Target, the TonB C-terminal domain-containing protein from a Verrucomicrobiota bacterium: MAGNISKRGVAAVNAVGTPLGRYEKSVYDAIGKRWYALCDANRDRVDIGTVHVQFVVAPDGKINDIKVTSGGTSESFANLCLQSVQDAKPEAIPEDVMAILPAQGLPGEVSFTGFQNP

Starting nanobody, numbered like the target, sequentially along the chain shown: EVQLQASGGGLVQAGGSLRLSCAASRSLEDFFVLGWYRQAPGKQRELVASILRNDMTDYPDSVKGRFAISRDNAENTVYLQMNSLKPEDTAVYYCNTVDDNLRHFWGQGTQVTVSS

Predicted complex (target, then binder):
């Protein structure tokens, strides 16, 4: 077991089944798919600790403004987490969701927690 | 149902400041977008400030640098700090929220009048 990914921030406890919540989940799933694949291929780079990454999903689904906002892990692990966000390919923001957003798109945040495997 | 109560409007001289408050009947964390709009007579309602759940803010150029939106989740209250007020800021100001189902909720307006 290499680690876990989680959505950072205050949970929208009733977001399941909402247009916004479904899109946010699809973004998280796209990032998570990449992160677990990268961790499996690069187990020597997985470190104990948590990396927090902020980003903005542009209207076309491209992830911009990617920032590591905290760390306490090796630079190699932080770069692996950053790469997973850079490599993710979310779908475009649905028109009804985009209508309530600023032009830059949808802000997001994700936390990556690495564990030491025996 | 959501009830929003805006207050803090009034008459102020140009260059002055006002702080608007909007008390919500529910937790502010229930909403993805919190915002302030204004409408002058004969004009369309326009956005003047918004704040997302993650605290990302947005302002039109006409108020950027002069207005600041904020919130206090413990008090279920959204604020609009308005500085360096101009006569063209005269309008009825409305608070607005948008939930995860993309539904808008509106408060009653509060009048802001800026004199020369």
């Amino acid at each position: 077991m290499a680690g876990n990914i989680s959505k950072r921030g205050v949970a929208a406890v009733n977001a399941v089944g909402t247009p916004l919540g479904r899109y946010e989940k699809s973004v998280y799933d796209a990032i998570g798919k990449r992160w677990y694949a990268l961790c499996d291929a690069n187990r020597d780079r997985v470190d104990i600790g948590t990396v927090h990454v902020q980003f903005v999903v542009a209207p076309d689904g491209k992830i911009n403004d990617i920032k590591v906002t905290s760390g306490g892990t090796s630079e190699s692990f932080a770069n692996l987490c950053l790469q997973s966000v850079q490599d993710a390919k979310p779908e475009a923001i649905p028109e009804d969701v985009m209508a309530i957003l600023p032009a830059q798109g949808l802000p997001g945040e994700v936390s990556f927690t690495g564990f030491q495997n025996p | 149902e959501v009830q929003l109560q805006a207050s803090g409007g009034g008459l102020v001289q140009a260059g002055g400041s006002l702080r608007l408050s909007c008390a919500a009947s529910r937790s502010l964390e229930d909403f993805f977008v919190l915002g302030w709009y204004r409408q002058a007579p004969g004009k369309q309602r326009e956005l003047v400030a918004s704040i997302l759940r993650n605290d990302m803010t947005d302002y039109p150029d006409s108020v950027k640098g002069r207005f600041a939106i904020s919130r206090d989740n413990a008090e279920n209250t959204v604020y609009l700090q308005m500085n360096s007020l101009k006569p063209e800021d005269t309008a009825v100001y409305y608070c607005n929220t948008v939930d995860d189902n993309l539904r808008h909720f509106w408060g009653q307006g509060t009048q802001v009048t800026v004199s020369s």

Every structure here is a computer prediction, and every change in binding is a model's score of a predicted interface; nothing has been measured.

## F32V

What happens when F32, in CDR1 of the starting design, is swapped for valine?

Result: The mutation brings a predicted gain, and V32 is carried forward. F32 rests against the target's helix residues L20 and I100. V32 keeps L20 and adds V10, a loop residue of the target, while its neighbor V33 takes over the contact with I100. A likely reason is that a smaller greasy side chain lets CDR1 settle more closely against this greasy patch.

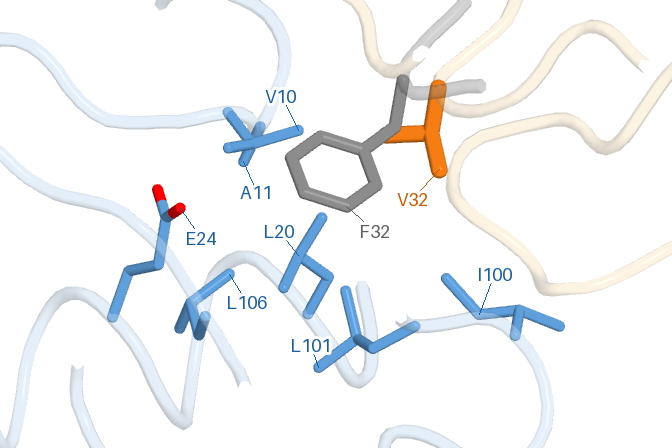
F32V, with target residues V10, A11, L20, E24, I100, L101 and L106 drawn; the old side chain is gray, the new one orange and the target blue. These views use one predicted model apiece and draw its polar contacts as dashes; a bond that most other predictions lack is treated as absent in the text.

## L102V

L102 lies in CDR3 of the working design, which now carries V32. Can it be shortened to valine?

Result: A large predicted loss follows, so L102 stays. The leucine nestles among the target's P19, D96, V97 and I100. With valine there, the model no longer settles on a trustworthy way for the two proteins to dock, so there are no new contacts to compare. Valine is just as greasy but smaller, which suggests that it fills this site too poorly.

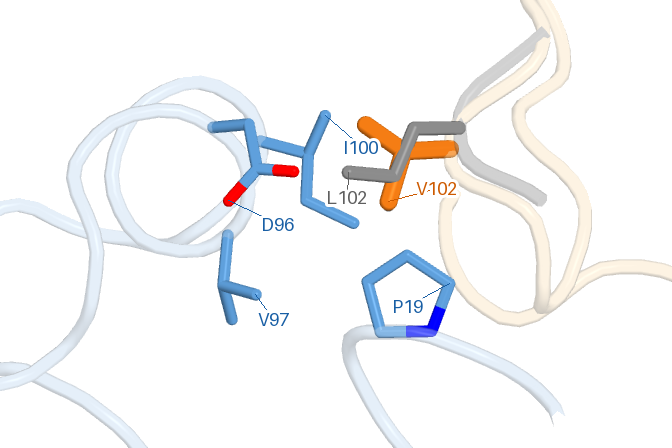
L102V, with target residues P19, D96, V97 and I100 drawn.

## D100L

D100, also in CDR3, carries a negative charge. Would a greasy leucine serve better?

Result: The change is computed to be unfavorable, and D100 is kept. The aspartate's side chain hydrogen-bonds to the backbone of the target's A12 and also touches T18. L100 gains contact with A11 and A15 and still reaches T18, but it cannot make that hydrogen bond. Losing the bond probably costs more than the extra greasy contact returns.

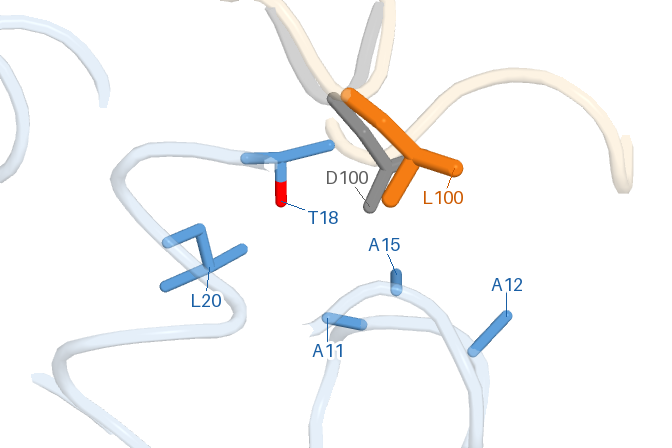
D100L, with target residues A11, A12, A15, T18 and L20 drawn.

## E29L

E29 sits in CDR1 without any lasting contact to the target. Does replacing its charge with leucine matter?

Result: The variant is predicted to bind about as well as the working design, which keeps E29. Neither side chain holds on to a target residue. A position this detached probably has little direct say in binding, whether charged or greasy.

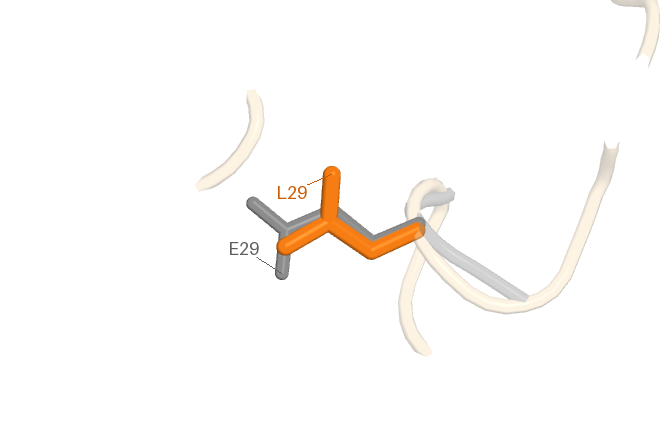
E29L, with no target residue close enough to be drawn.

## V32E

The new valine at position 32 in CDR1 touches the target's V10 and L20. What if it becomes glutamate?

Result: This is a predicted loss, and V32 remains. E32 still touches L20 but gives up V10, and its negative charge lies near the target's own negative E24. Other contacts shift too: R53 loses its hold on V10 and A12, and D100 loses its hydrogen bond to A12, though D100 now touches L20 and N101 touches T18. Repulsion between like charges, in a mostly greasy spot, is a plausible cause.

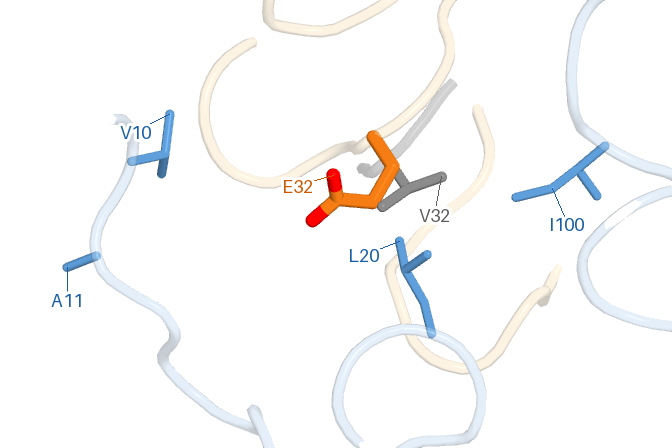
V32E, with target residues V10, A11, L20 and I100 drawn.

## L102K

Back at CDR3, can L102 be exchanged for lysine, which is long but positively charged?

Result: The mutation is computed to be strongly unfavorable, and leucine stays. Its contacts with the target's P19, D96, V97 and I100 have no dependable replacement, because the model again finds no binding arrangement it can trust. Although D96 is negatively charged, lysine does not rescue the site. Length alone seems not to be enough; a charge is a poor match for the greasy residues around it.

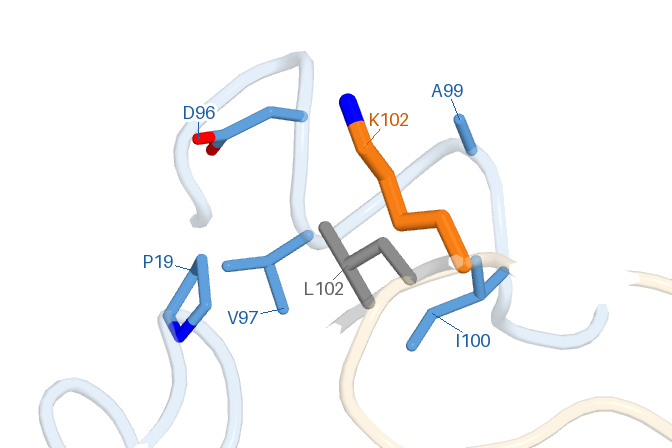
L102K, with target residues P19, D96, V97, A99 and I100 drawn.

## L102P

What does proline do at position 102, in place of the same leucine?

Result: Here too the predicted loss is large, and the working design is unchanged. Leucine's contacts with P19, D96, V97 and I100 of the target disappear along with any reliable docked arrangement. Proline is greasy, but it is smaller than leucine and stiffens the backbone, so it probably can neither fill the site nor let the loop keep its shape.

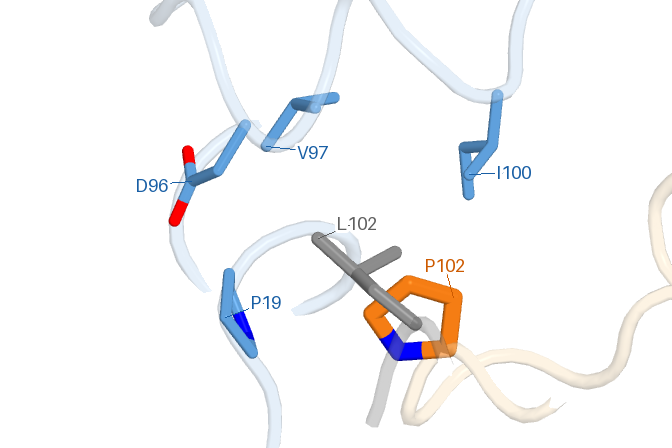
L102P, with target residues P19, D96, V97 and I100 drawn.

## L52Y

L52, in CDR2, meets the target's V10, P102 and P107. Could tyrosine, larger and aromatic, take its place?

Result: It is a severe loss by prediction, so L52 is retained. The model cannot place Y52 in a convincing complex, and the leucine's three contacts have no clear successor. Tyrosine is bulkier and carries a polar hydroxyl, and one or both may be unwelcome where a compact greasy side chain fits.

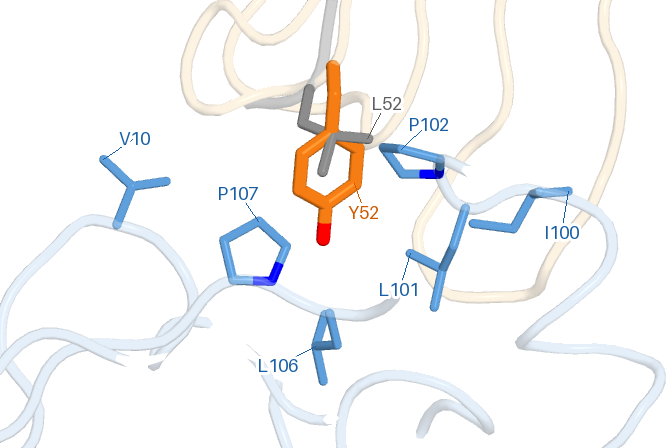
L52Y, with target residues V10, I100, L101, P102, L106 and P107 drawn.

## V33R

V33 in CDR1 touches the target's I100. What follows from putting a long, positively charged arginine there?

Result: A predicted gain, and R33 joins V32 in the working design. The contacts do not explain it: valine rests on I100, whereas arginine only grazes it. Whatever helps here does not show up as a fuller contact at this position.

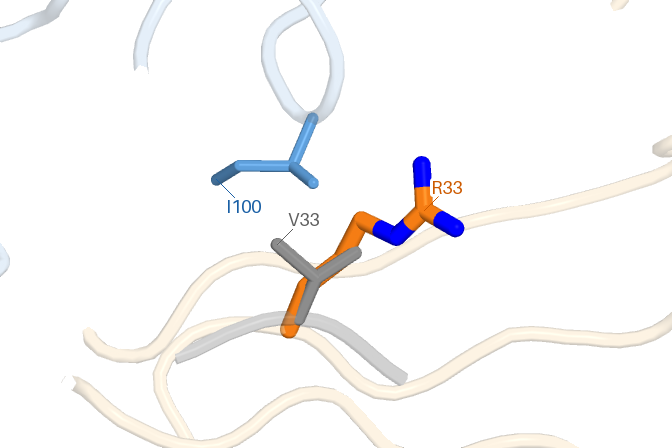
V33R, with target residue I100 drawn.

## R33T

Does threonine, small and polar, do as well as the new arginine at position 33 in CDR1?

Result: No, the exchange is computed to be unfavorable, and R33 stays. Yet T33 gains a side-chain hydrogen bond to the backbone of the target's I100, which R33 had only brushed. Elsewhere, L52 loses its contact with V10. That lost greasy contact may contribute, but the contacts give no full account of why arginine scores better.

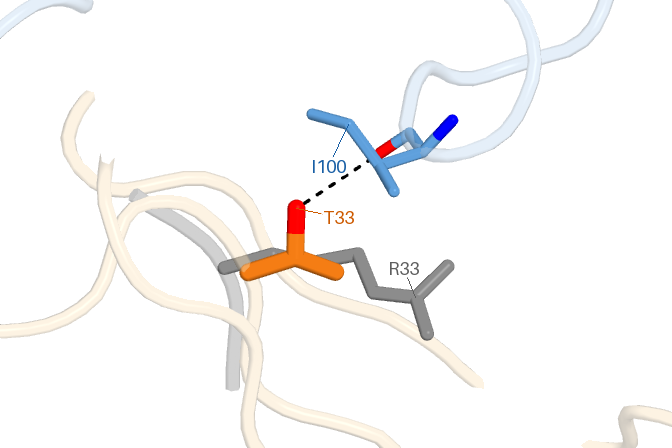
R33T, with target residue I100 drawn.

## R53K

R53 lies in CDR2. If lysine keeps the positive charge, is anything lost?

Result: Yes, there is a predicted loss, and arginine is kept. R53 hydrogen-bonds through its side chain to the backbone of the target's V10 and touches both V10 and A12. K53 touches only V10. Since the charge is the same, the likelier cause is the loss of the hydrogen bond and of the contact with A12.

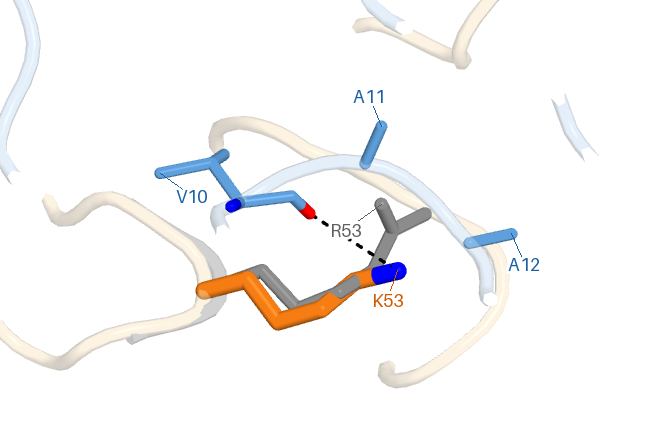
R53K, with target residues V10, A11 and A12 drawn.

## D100G

D100 in CDR3 hydrogen-bonds to the backbone of the target's A12 and touches A15 and T18. What if glycine removes the side chain altogether?

Result: The variant is predicted to be worse, and D100 remains. G100 merely skims T18 and P19, and R53 also drops its hydrogen bond to V10. Like leucine earlier, glycine cannot supply the aspartate's side-chain hydrogen bond, which may be what the two losses share.

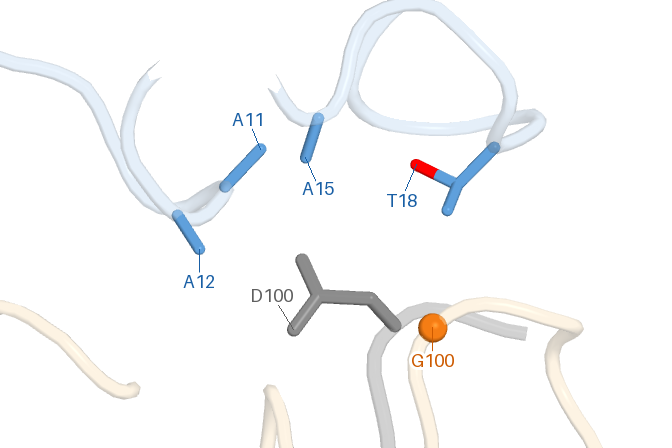
D100G, with target residues A11, A12, A15 and T18 drawn.

## N54F

N54, a small polar residue in CDR2, touches the target's V10. What does an aromatic phenylalanine do instead?

Result: The mutation is computed to be favorable, and F54 is carried forward with V32 and R33. It covers Q54, P107, G108 and E109, all on target strands. The surroundings rearrange as well: R53 trades its contacts with V10 and A12 for a salt bridge to E24, M56 reaches V56, and the backbone of D100 bonds to that of L20, while L52 leaves V10. The broad greasy ring probably suits this surface better than asparagine, though the wider shift may share the credit.

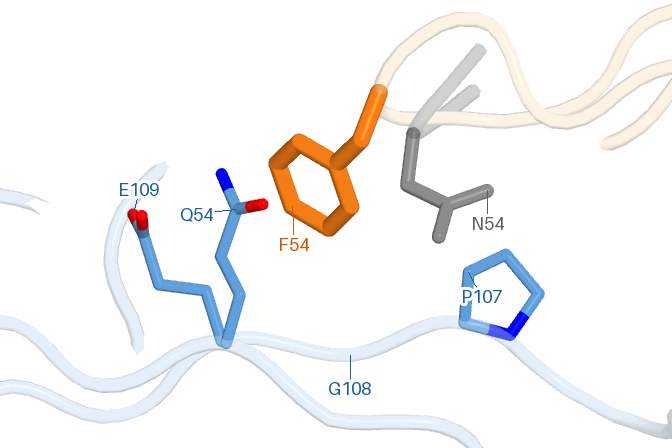
N54F, with the old binder laid onto the new pose and target residues Q54, P107, G108 and E109 drawn.

## L34T

L34, in CDR1, makes no steady contact with the target. Is threonine an acceptable substitute?

Result: It is not neutral: the model predicts a loss, and L34 stays. T34 does not touch the target either, but contacts elsewhere change. R53 loses its salt bridge to E24, F54 leaves Q54, and the backbone bond between D100 and L20 breaks. New contacts, V32 to V10, R33 to I100 and L52 to L101, do not make up for this. Perhaps the greasy leucine helps to hold the binder's own loops in place.

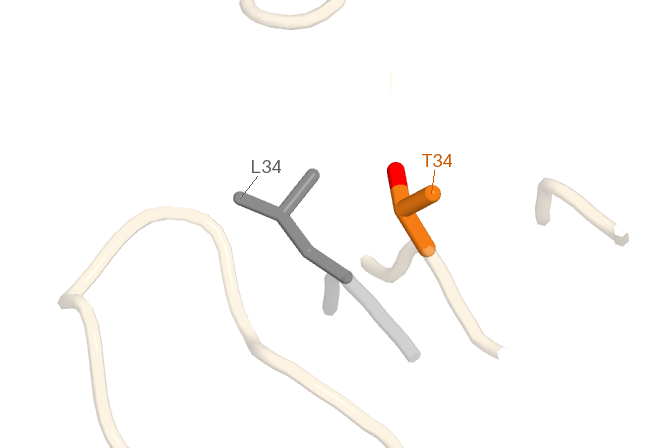
L34T, with no target residue close enough to be drawn.

## F54W

F54 in CDR2 now covers the target's Q54, P107, G108 and E109. Does a larger aromatic, tryptophan, improve on it?

Result: There is no real predicted change, and F54 is kept. W54 touches L106 and P107 instead. L52 gains L101, but R33 loses a hydrogen bond to the backbone of I100, and R53 loses its salt bridge to E24. Both side chains are aromatic and greasy, which may be why the site accepts either.

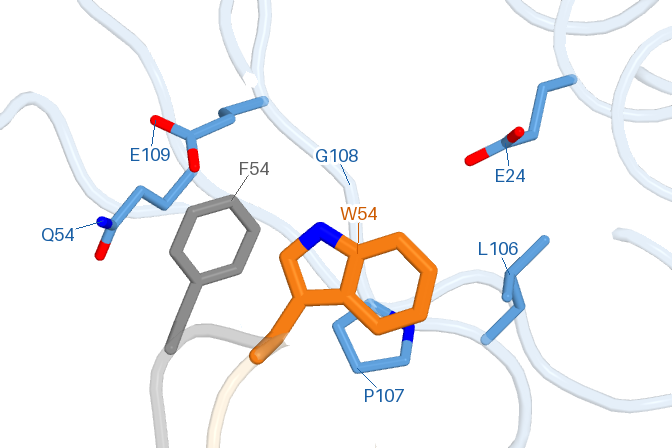
F54W, with target residues E24, Q54, L106, P107, G108 and E109 drawn.

## N101D

N101 in CDR3 touches T18, in a loop of the target. Does turning it into negatively charged aspartate alter binding?

Result: The prediction is essentially level, and N101 stays. D101 touches T18 just as asparagine does. The two are nearly the same size, and the added charge seems to matter little here.

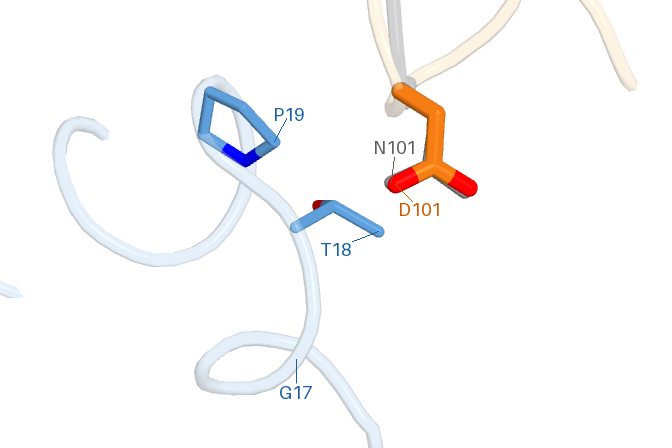
N101D, with target residues G17, T18 and P19 drawn.

## V98I

V98 in CDR3 rests on the target's I100. Does the slightly larger isoleucine get more from that contact?

Result: Binding is computed to be about unchanged, so valine is retained. I98 rests on I100 as well. Both side chains are greasy and similar in shape, and the added bulk brings no new contact.

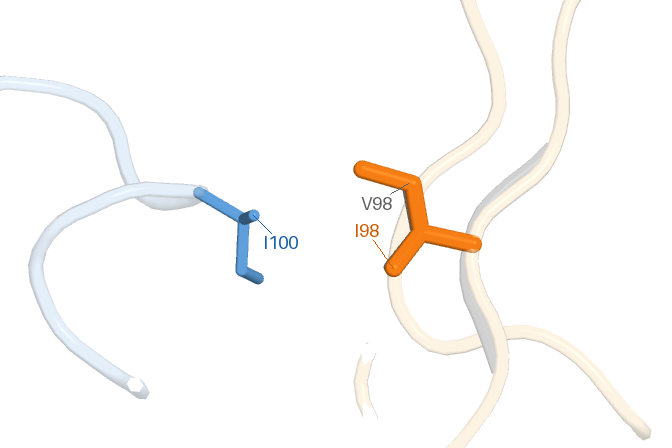
V98I, with target residue I100 drawn.

## E29S

E29 in CDR1 now just grazes the target's V10. Does small, uncharged serine change anything?

Result: The variant comes out neutral, and E29 remains. S29 has no steady contact with the target, so only a faint touch is given up. As with leucine here, the model seems indifferent to the side chain.

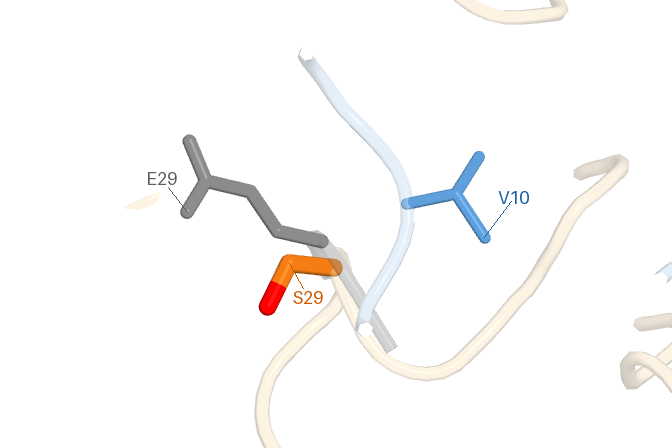
E29S, with target residue V10 drawn.

## The best design

Which design comes out best overall? It is the start with F32V, V33R and N54F, and it is predicted to bind far better than the start: EVQLQASGGGLVQAGGSLRLSCAASRSLEDFVRLGWYRQAPGKQRELVASILRFDMTDYPDSVKGRFAISRDNAENTVYLQMNSLKPEDTAVYYCNTVDDNLRHFWGQGTQVTVSS

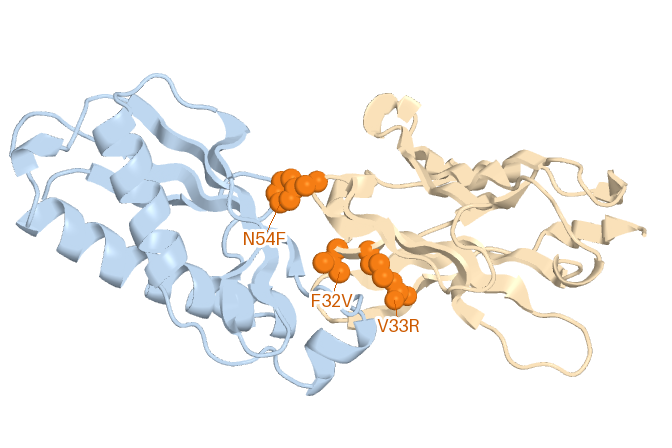
The whole final complex, with the target pale blue, the binder pale orange, and the side chains that differ from the start shown as orange spheres.

## What does this target want from a binder?

The predictions favor a greasy core. L102 matters most clearly: it sits among P19, D96, V97 and I100, and valine, lysine and proline all fail badly there. L52, against P102 and P107, should also stay leucine rather than tyrosine. At position 32, a compact valine is favored over both phenylalanine and glutamate, and a negative charge near E24 is best avoided.

At position 54, an aromatic side chain is favored over asparagine, with phenylalanine and tryptophan about equal. Position 98 accepts valine or isoleucine against I100.

Polar residues have their place at the edges. Aspartate at 100 is favored over leucine and glycine, although both were tried before F54 shifted the interface. Arginine at 53 is favored over lysine, with the same caution. Its later salt bridge to E24 is not clearly decisive, since tryptophan at 54 loses it at no predicted cost. Arginine at 33 is favored over valine and threonine for reasons the contacts leave open.

Position 101 takes asparagine or aspartate, and position 29 tolerates everything tried. Position 34 is a warning: it does not touch the target, yet replacing its leucine with threonine is still predicted to hurt.